Q: The target is a bacterial MarR family protein.

Target sequence: MNHPSVREQLRQFFDIMDSIEDLYETYAKSVGLTYAGLLVLDIIYDTPENCTQKFICEQLHFPKQSVNQLIRGLLDNGYVEMKEMDFDRRNKVIKFTPSGQEYADQVMGRLMEAEEAAMGQLSFEQRQGLLQLLQIMKHGFEKNI

Starting binder: DENMTILEARKKLIRRGKEILDENEDEEELSEEDLSELSAIMFATILSFMLTFGLRGLISNPDAAASIVRSVASSI

In silico complex, binder last:
Amino acid sequence: MNHPSVREQLRQFFDIMDSIEDLYETYAKSVGLTYAGLLVLDIIYDTPENCTQKFICEQLHFPKQSVNQLIRGLLDNGYVEMKEMDFDRRNKVIKFTPSGQEYADQVMGRLMEAEEAAMGQLSFEQRQGLLQLLQIMKHGFEKNI
Amino acid sequence: DENMTILEARKKLIRRGKEILDENEDEEELSEEDLSELSAIMFATILSFMLTFGLRGLISNPDAAASIVRSVASSI
Repeated sequence: MNHPSVREQLRQFFDIMDSIEDLYETYAKSVGLTYAGLLVLDIIYDTPENCTQKFICEQLHFPKQSVNQLIRGLLDNGYVEMKEMDFDRRNKVIKFTPSGQEYADQVMGRLMEAEEAAMGQLSFEQRQGLLQLLQIMKHGFEKNI
Repeated sequence: DENMTILEARKKLIRRGKEILDENEDEEELSEEDLSELSAIMFATILSFMLTFGLRGLISNPDAAASIVRSVASSI
């Protein structure tokens, strides 16, 4: 069997990662967002209750100013609104408006269908193998830091 | 830096990884220093993807992972 060199595998890795990022950027653009905006939308969509700007910053590890700018865009488009919490008036909850919910359902629904279809091309063993490899790499990196 | 998003750090990591490979294109083997740098870049790149879409749940310590990603991106 012909086995690629470590150098060839590293180049393939970076090319594949770059290509995946380009796909997400292209999809985000097609729905009127940046990639960063799509990530913010995803967090709000997955967090129907108590989604705060602080939570989004923590989940995405983005600077507060970047998240604030992205949320402002959603506010200006009428997709989200801010609501005060009874016990913490300084950390407002972000919720979809009806038009925002419809937009997010379409955007995230189409994306999730594509991701599910891609994962569905893998056998059970391949999906388990992928998860195990990712866990091994994550553990090794965390251990050595 | 602390003002760098994970997406910006990832772009820098990928770009630097490709630069190292291009700079050593004609060499028979990568040096230990280059392999060490590429390994750190590769792991940080993977962590950055796990911190975004669909894979966040695989990380037990997301704050440490993000710190690693930004630290590696800042050092290159």

A: All structures and binding effects here are predicted rather than measured.

Q: Do the binder replacements L to I at position 30, F to E at 43, M to L at 50 and F to T at 53 reduce affinity for the target?

A: No, they raise predicted affinity, and this mutant becomes the running best. In the binder's second helix, L50 settles against target L134, which methionine only grazed, while I30 keeps the loop's contact with target R7. Position 43 gives up target M137 and F141, and position 53 leaves a patch around target Y35 and L39. With so much lost, the contacts do not readily explain the gain.

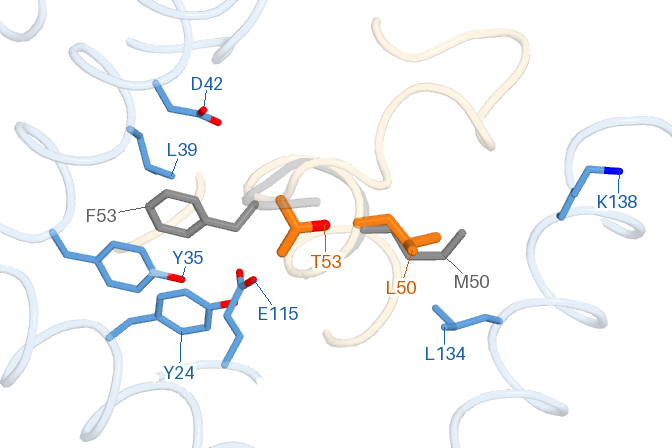
F to T at position 53 and M to L at 50 near target Y35, L39 and L134, with old side chains gray, new ones orange and target residues blue. Dashes in these pictures mark polar contacts in a single prediction; the text counts only contacts that most of the models share.

Q: Is a mutant with K to H at position 11, G to W at 17, L to E at 21 and I to L at 30 stronger or weaker than the running best?

A: Far weaker, by prediction, with no reliable placement on the target. Previously, binder K11 paired with target E25, and binder L21 lay against target L10, R11 and F14. A charge in that largely greasy patch may be costly, though no replacement is isolated.

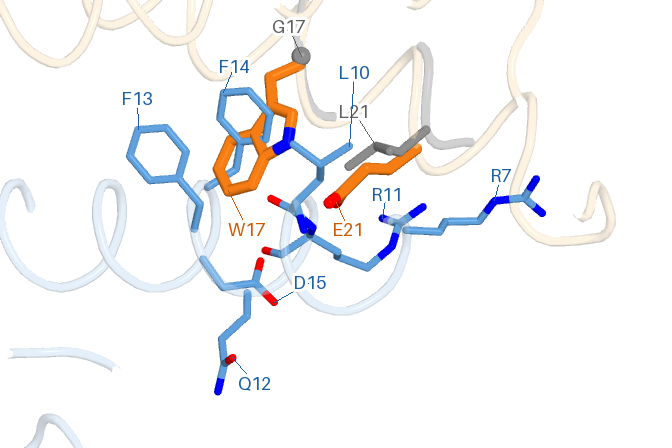
L to E at position 21 and G to W at 17, overlaid on the earlier pose beside target L10, R11 and F14.

Q: How do F to H at position 49 and R to W at 56 affect binding?

A: Negatively, in the prediction. Binder H49 still touches target M17. Binder R56 skimmed target I43, Q59 and L60, whereas tryptophan lies against target M119 and L130. That different neighborhood suggests a rearrangement, but either replacement could be responsible.

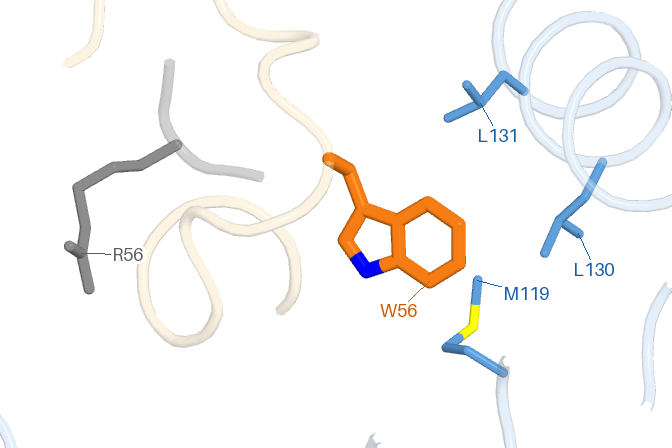
R to W at position 56 near target M119, L130 and L131, with the old binder overlaid on the new pose.

Q: What would you expect F to G at position 49 and L to I at 58 to do to binding strength?

A: Probably nothing, so the running best stays. Glycine loses the ring's contact with target M17, and binder R10 loses its hydrogen bond to target Y35. Position 58, formerly just brushing target K138, now bonds to it through the backbone and meets target L134 and Q135. Gains and losses may cancel.

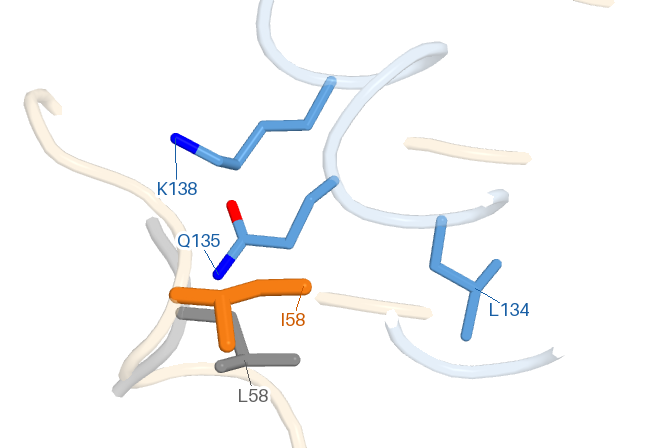
L to I at position 58 beside target L134, Q135 and K138.

Q: Do I to L at position 30 and I to M at 46 reduce affinity?

A: No, predicted affinity stays about level, and neither is kept. Binder L30 touches target R7 as isoleucine did, and binder M46 retains target F13 and M137 while adding L134. Both sites seem to tolerate similar hydrophobic side chains.

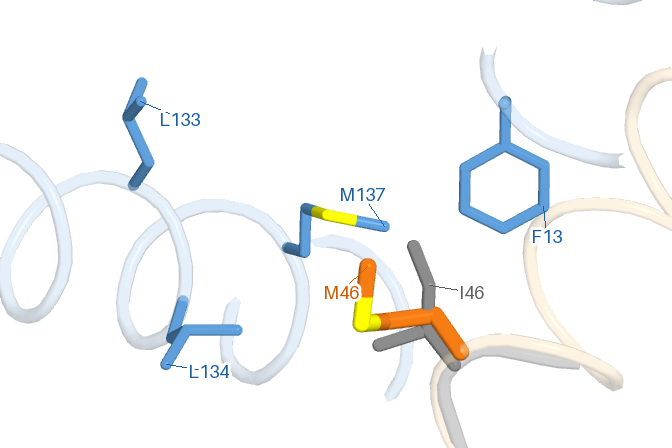
I to M at position 46 among target F13, L134 and M137.

Q: Is binding stronger or weaker with N to E at position 3, I to M at 6, L to Q at 47 and A to L at 64?

A: Much weaker, as modelled, and the binder shifts. Position 6 moves from target H61 to F62, and binder A66 and R70 also release H61. Polar Q47 loses leucine's contact with target F141. Binder E3 sits more firmly on target P63, and position 64 remains unengaged. Losing the hold on target H61 and F141 plausibly contributes.

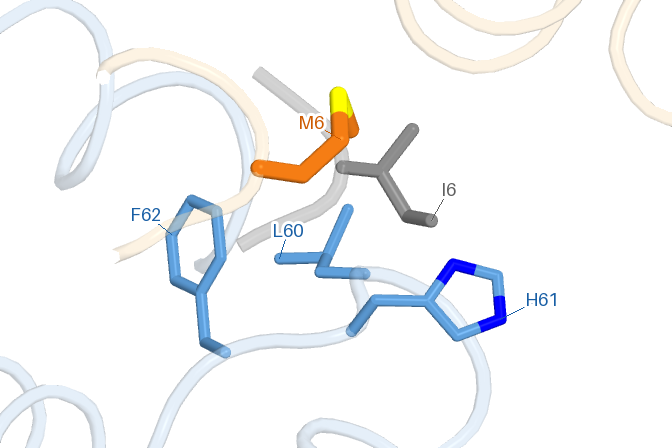
I to M at position 6 by target L60, H61 and F62.

Q: What is the effect of L to Y at position 21 and N to Y at 61, in brief?

A: Strongly negative for predicted binding. Binder Y21 touches target R7 and R11, abandoning the hydrophobic L10 and F14 that leucine covered. The previously free position 61 reaches target I145. Tyrosine may fit leucine's niche poorly, although the two replacements cannot be separated.

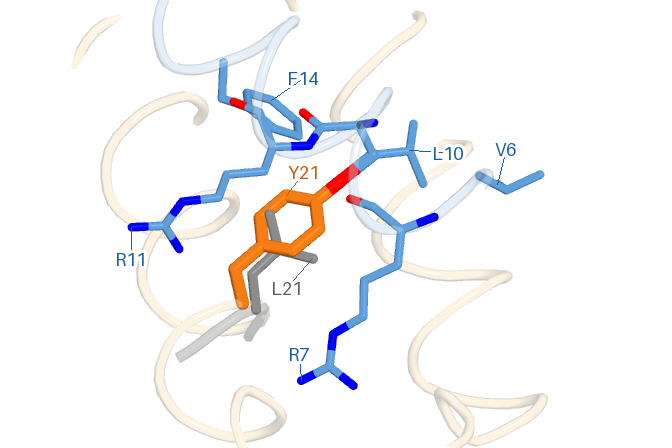
L to Y at position 21 near target R7, L10, R11 and F14.

Q: What would you expect from K to L at position 11 and L to F at 38?

A: Probably much weaker binding, and no trustworthy bound arrangement emerges. Leucine cannot reproduce the salt bridge from binder K11 to target E25. Phenylalanine might also crowd target L10 and F14, which binder L38 touched lightly, but that is conjecture.

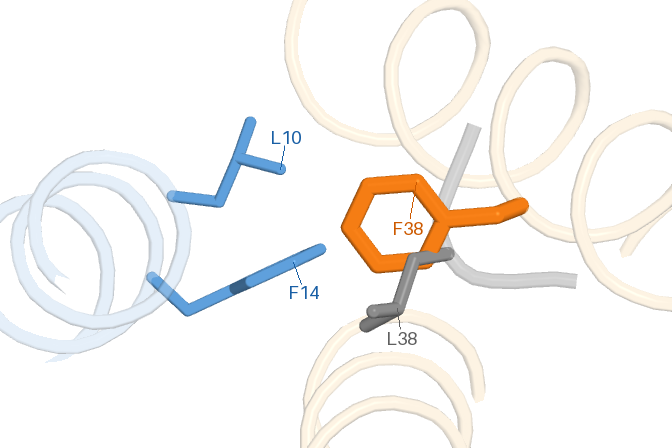
L to F at position 38 with target L10 and F14.

Q: Do I to Q at position 14 and L to F at 35 reduce affinity?

A: Yes, they reduce predicted affinity. In the first helix, I14 rested on target F14, M17 and D18. Glutamine keeps F14 and hydrogen-bonds to D18 but loses M17, while position 35 makes no lasting contact either way. Binder L47 and R70 also lose contacts. The new polar bond may not repay the lost hydrophobic packing.

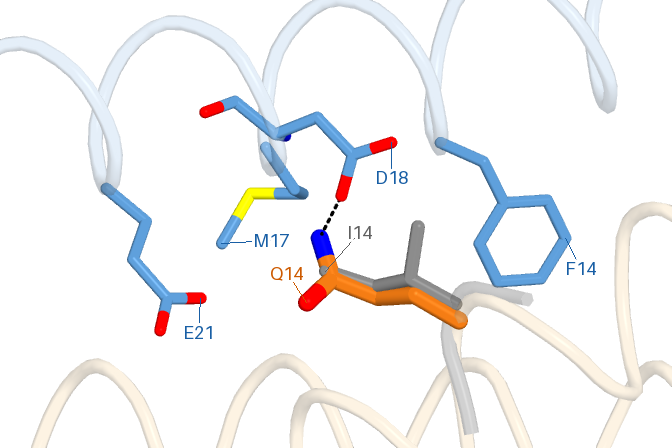
I to Q at position 14 beside target F14, M17 and D18.

Q: Is a mutant with D to V at position 34 and G to R at 54 a stronger or weaker binder?

A: Stronger, by prediction, and it becomes the running best. Where glycine had no stable partner, R54 in the third helix forms salt bridges with target D42 and D46. Matching this acidic patch with a positive charge is the likeliest explanation. Position 34 stays off the target, though an indirect contribution is possible.

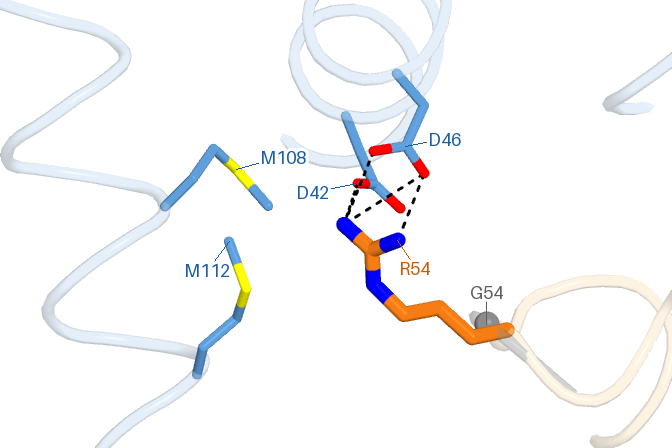
G to R at position 54 near target D42 and D46.

Q: What is the effect of E to N at position 29 and I to T at 30?

A: Negative, as computed. This binder loop loosens from target R7: position 29 loses its faint contact, T30 only grazes the residue that isoleucine leaned on, and binder E27 loses its backbone hydrogen bond. A larger nonpolar side chain at 30 probably suits the arginine's hydrocarbon stem better.

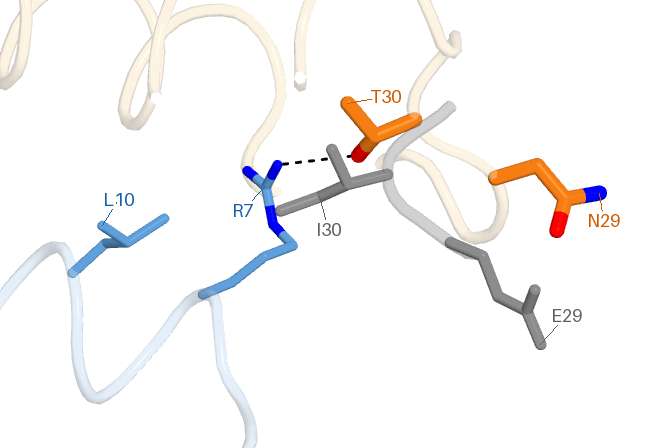
I to T at position 30 and E to N at 29 by target R7 and L10.

Q: What should A to L at position 9 and K to H at 18 do to binding, if anything?

A: They are expected to strengthen it, and both join the running best. Binder H18 trades lysine's salt bridges with target D15 and D18 for a hydrogen bond to D18, staying against target F14 and D15. Position 9 has no steady partner before or after. A compact polar ring may suit this partly aromatic, partly acidic surface, but the credit belongs to the pair.

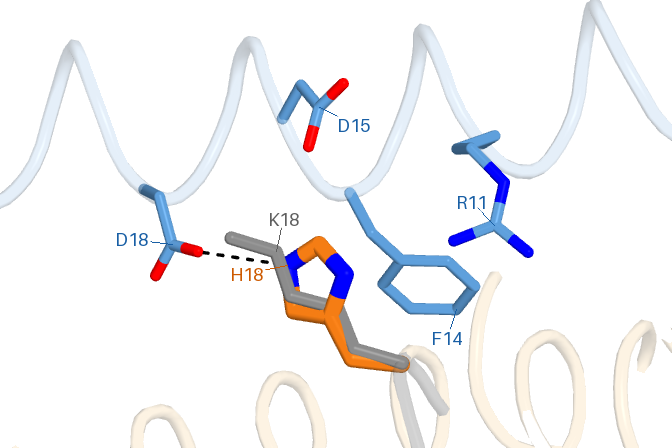
K to H at position 18 beside target F14, D15 and D18.

Q: Do I to L at position 30 and T to W at 45 reduce affinity?

A: Yes, modelled affinity falls. Binder T45 sat on target F13 and M17; tryptophan leaves F13, keeps M17, reaches target I20 and hydrogen-bonds to target E21. Binder I14 and L38 lose target F14 and L10, respectively. Since L30 still meets target R7 and was tolerated earlier, bulk at 45 is the likelier cause.

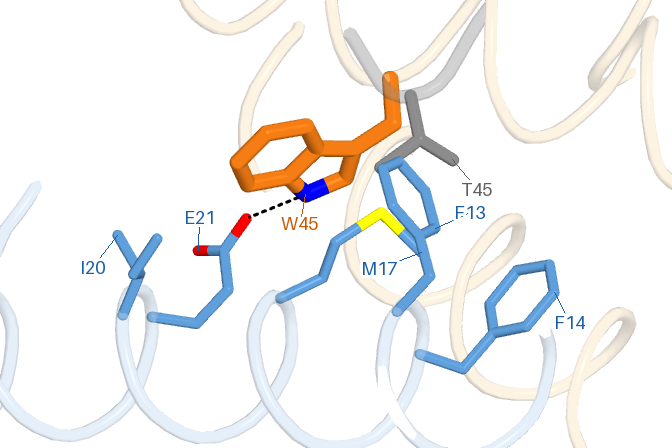
T to W at position 45 among target F13, M17, I20 and E21.

Q: Is binding stronger or weaker with E to Q at position 29, M to L at 42, T to H at 52 and N to A at 61?

A: Far weaker, in the prediction. Binder H52 keeps threonine's contact with target L39 and adds target L60 and F62, hydrogen-bonding to the L60 backbone. Position 61 mostly withdraws from target I145, while contacts at 29 and 42 are unchanged. These differences do not explain so large a drop.

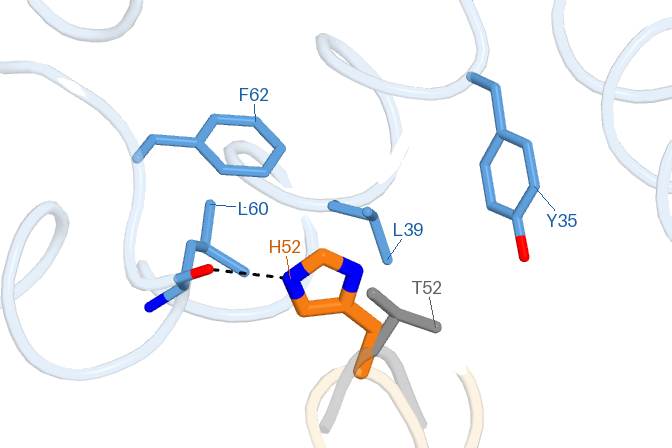
T to H at position 52 near target L39, L60 and F62.

Q: Briefly, what is the effect of L to F at position 38 and R to Y at 70?

A: Sharply negative for computed binding. Binder Y70 preserves arginine's hydrogen bond to the backbone of target H61. Binder F38 keeps target L10 and adds F14, but binder L21 loses F14. The ring may displace a useful neighbor, consistent with the earlier F38 mutant, though neither isolates it.

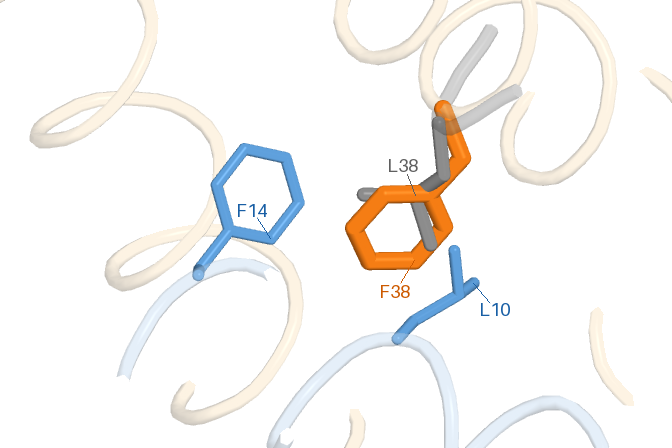
L to F at position 38 next to target L10 and F14.

Q: What would you expect from R to Y at position 10 and A to M at 64?

A: Probably weaker binding. Binder R10 made a salt bridge with target E21 and a hydrogen bond to target Y35. Tyrosine instead rests on target M17 and E21, bonding to the M17 backbone. Binder M64 loses alanine's contact with target I145. The missing charge pair is one plausible cause.

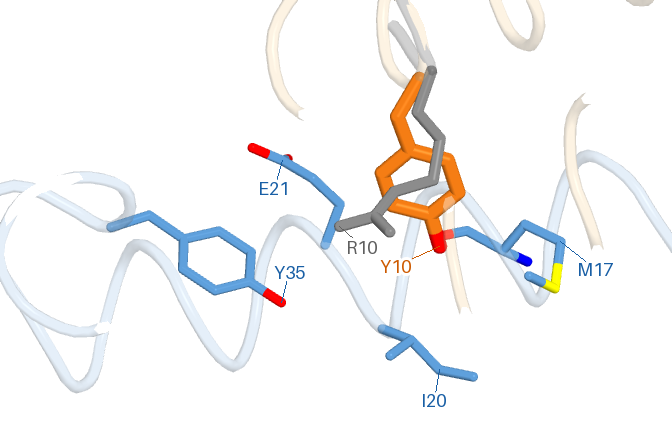
R to Y at position 10 beside target M17, E21 and Y35.

Q: Which design is best overall?

A: The one carrying L9, H18, I30, V34, E43, L50, T53 and R54, which is predicted to bind far better than the start.

Its sequence: DENMTILELRKKLIRRGHEILDENEDEEEISEEVLSELSAIMEATILSFLLTTRLRGLISNPDAAASIVRSVASSI

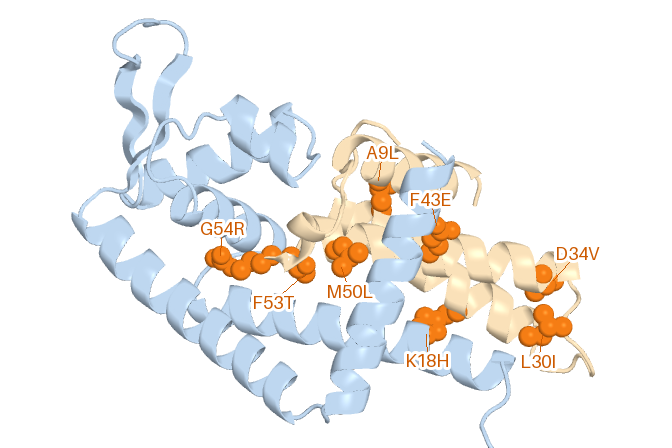
The whole final complex, with the target pale blue, the binder pale orange and side chains that differ from the start as orange spheres.

Q: What does this target want from a binder?

A: The predictions favor hydrophobic cover for target L10, F13, F14 and M17, supplied by binder I14, L21, L38, I41, M42 and a small T45. Binder I46 and L50 extend it to target M137 and L134, and isoleucine or leucine at 30 supports target R7.

Around that core, they favor complementary polar groups: binder R10 with target E21 and Y35, binder K11 with target E25, binder H18 with target D18, and binder R54 with target D42 and D46. Binder I6, A66 and R70 hold the target loop at H61.

They disfavor mutants with bulky aromatics at 21, 38 or 45, polar residues at 14, 21 or 30, or no positive charge at 10 or 11. Because the replacements come in groups, these preferences are inferences. Added contacts alone are a poor guide, especially when they displace existing packing.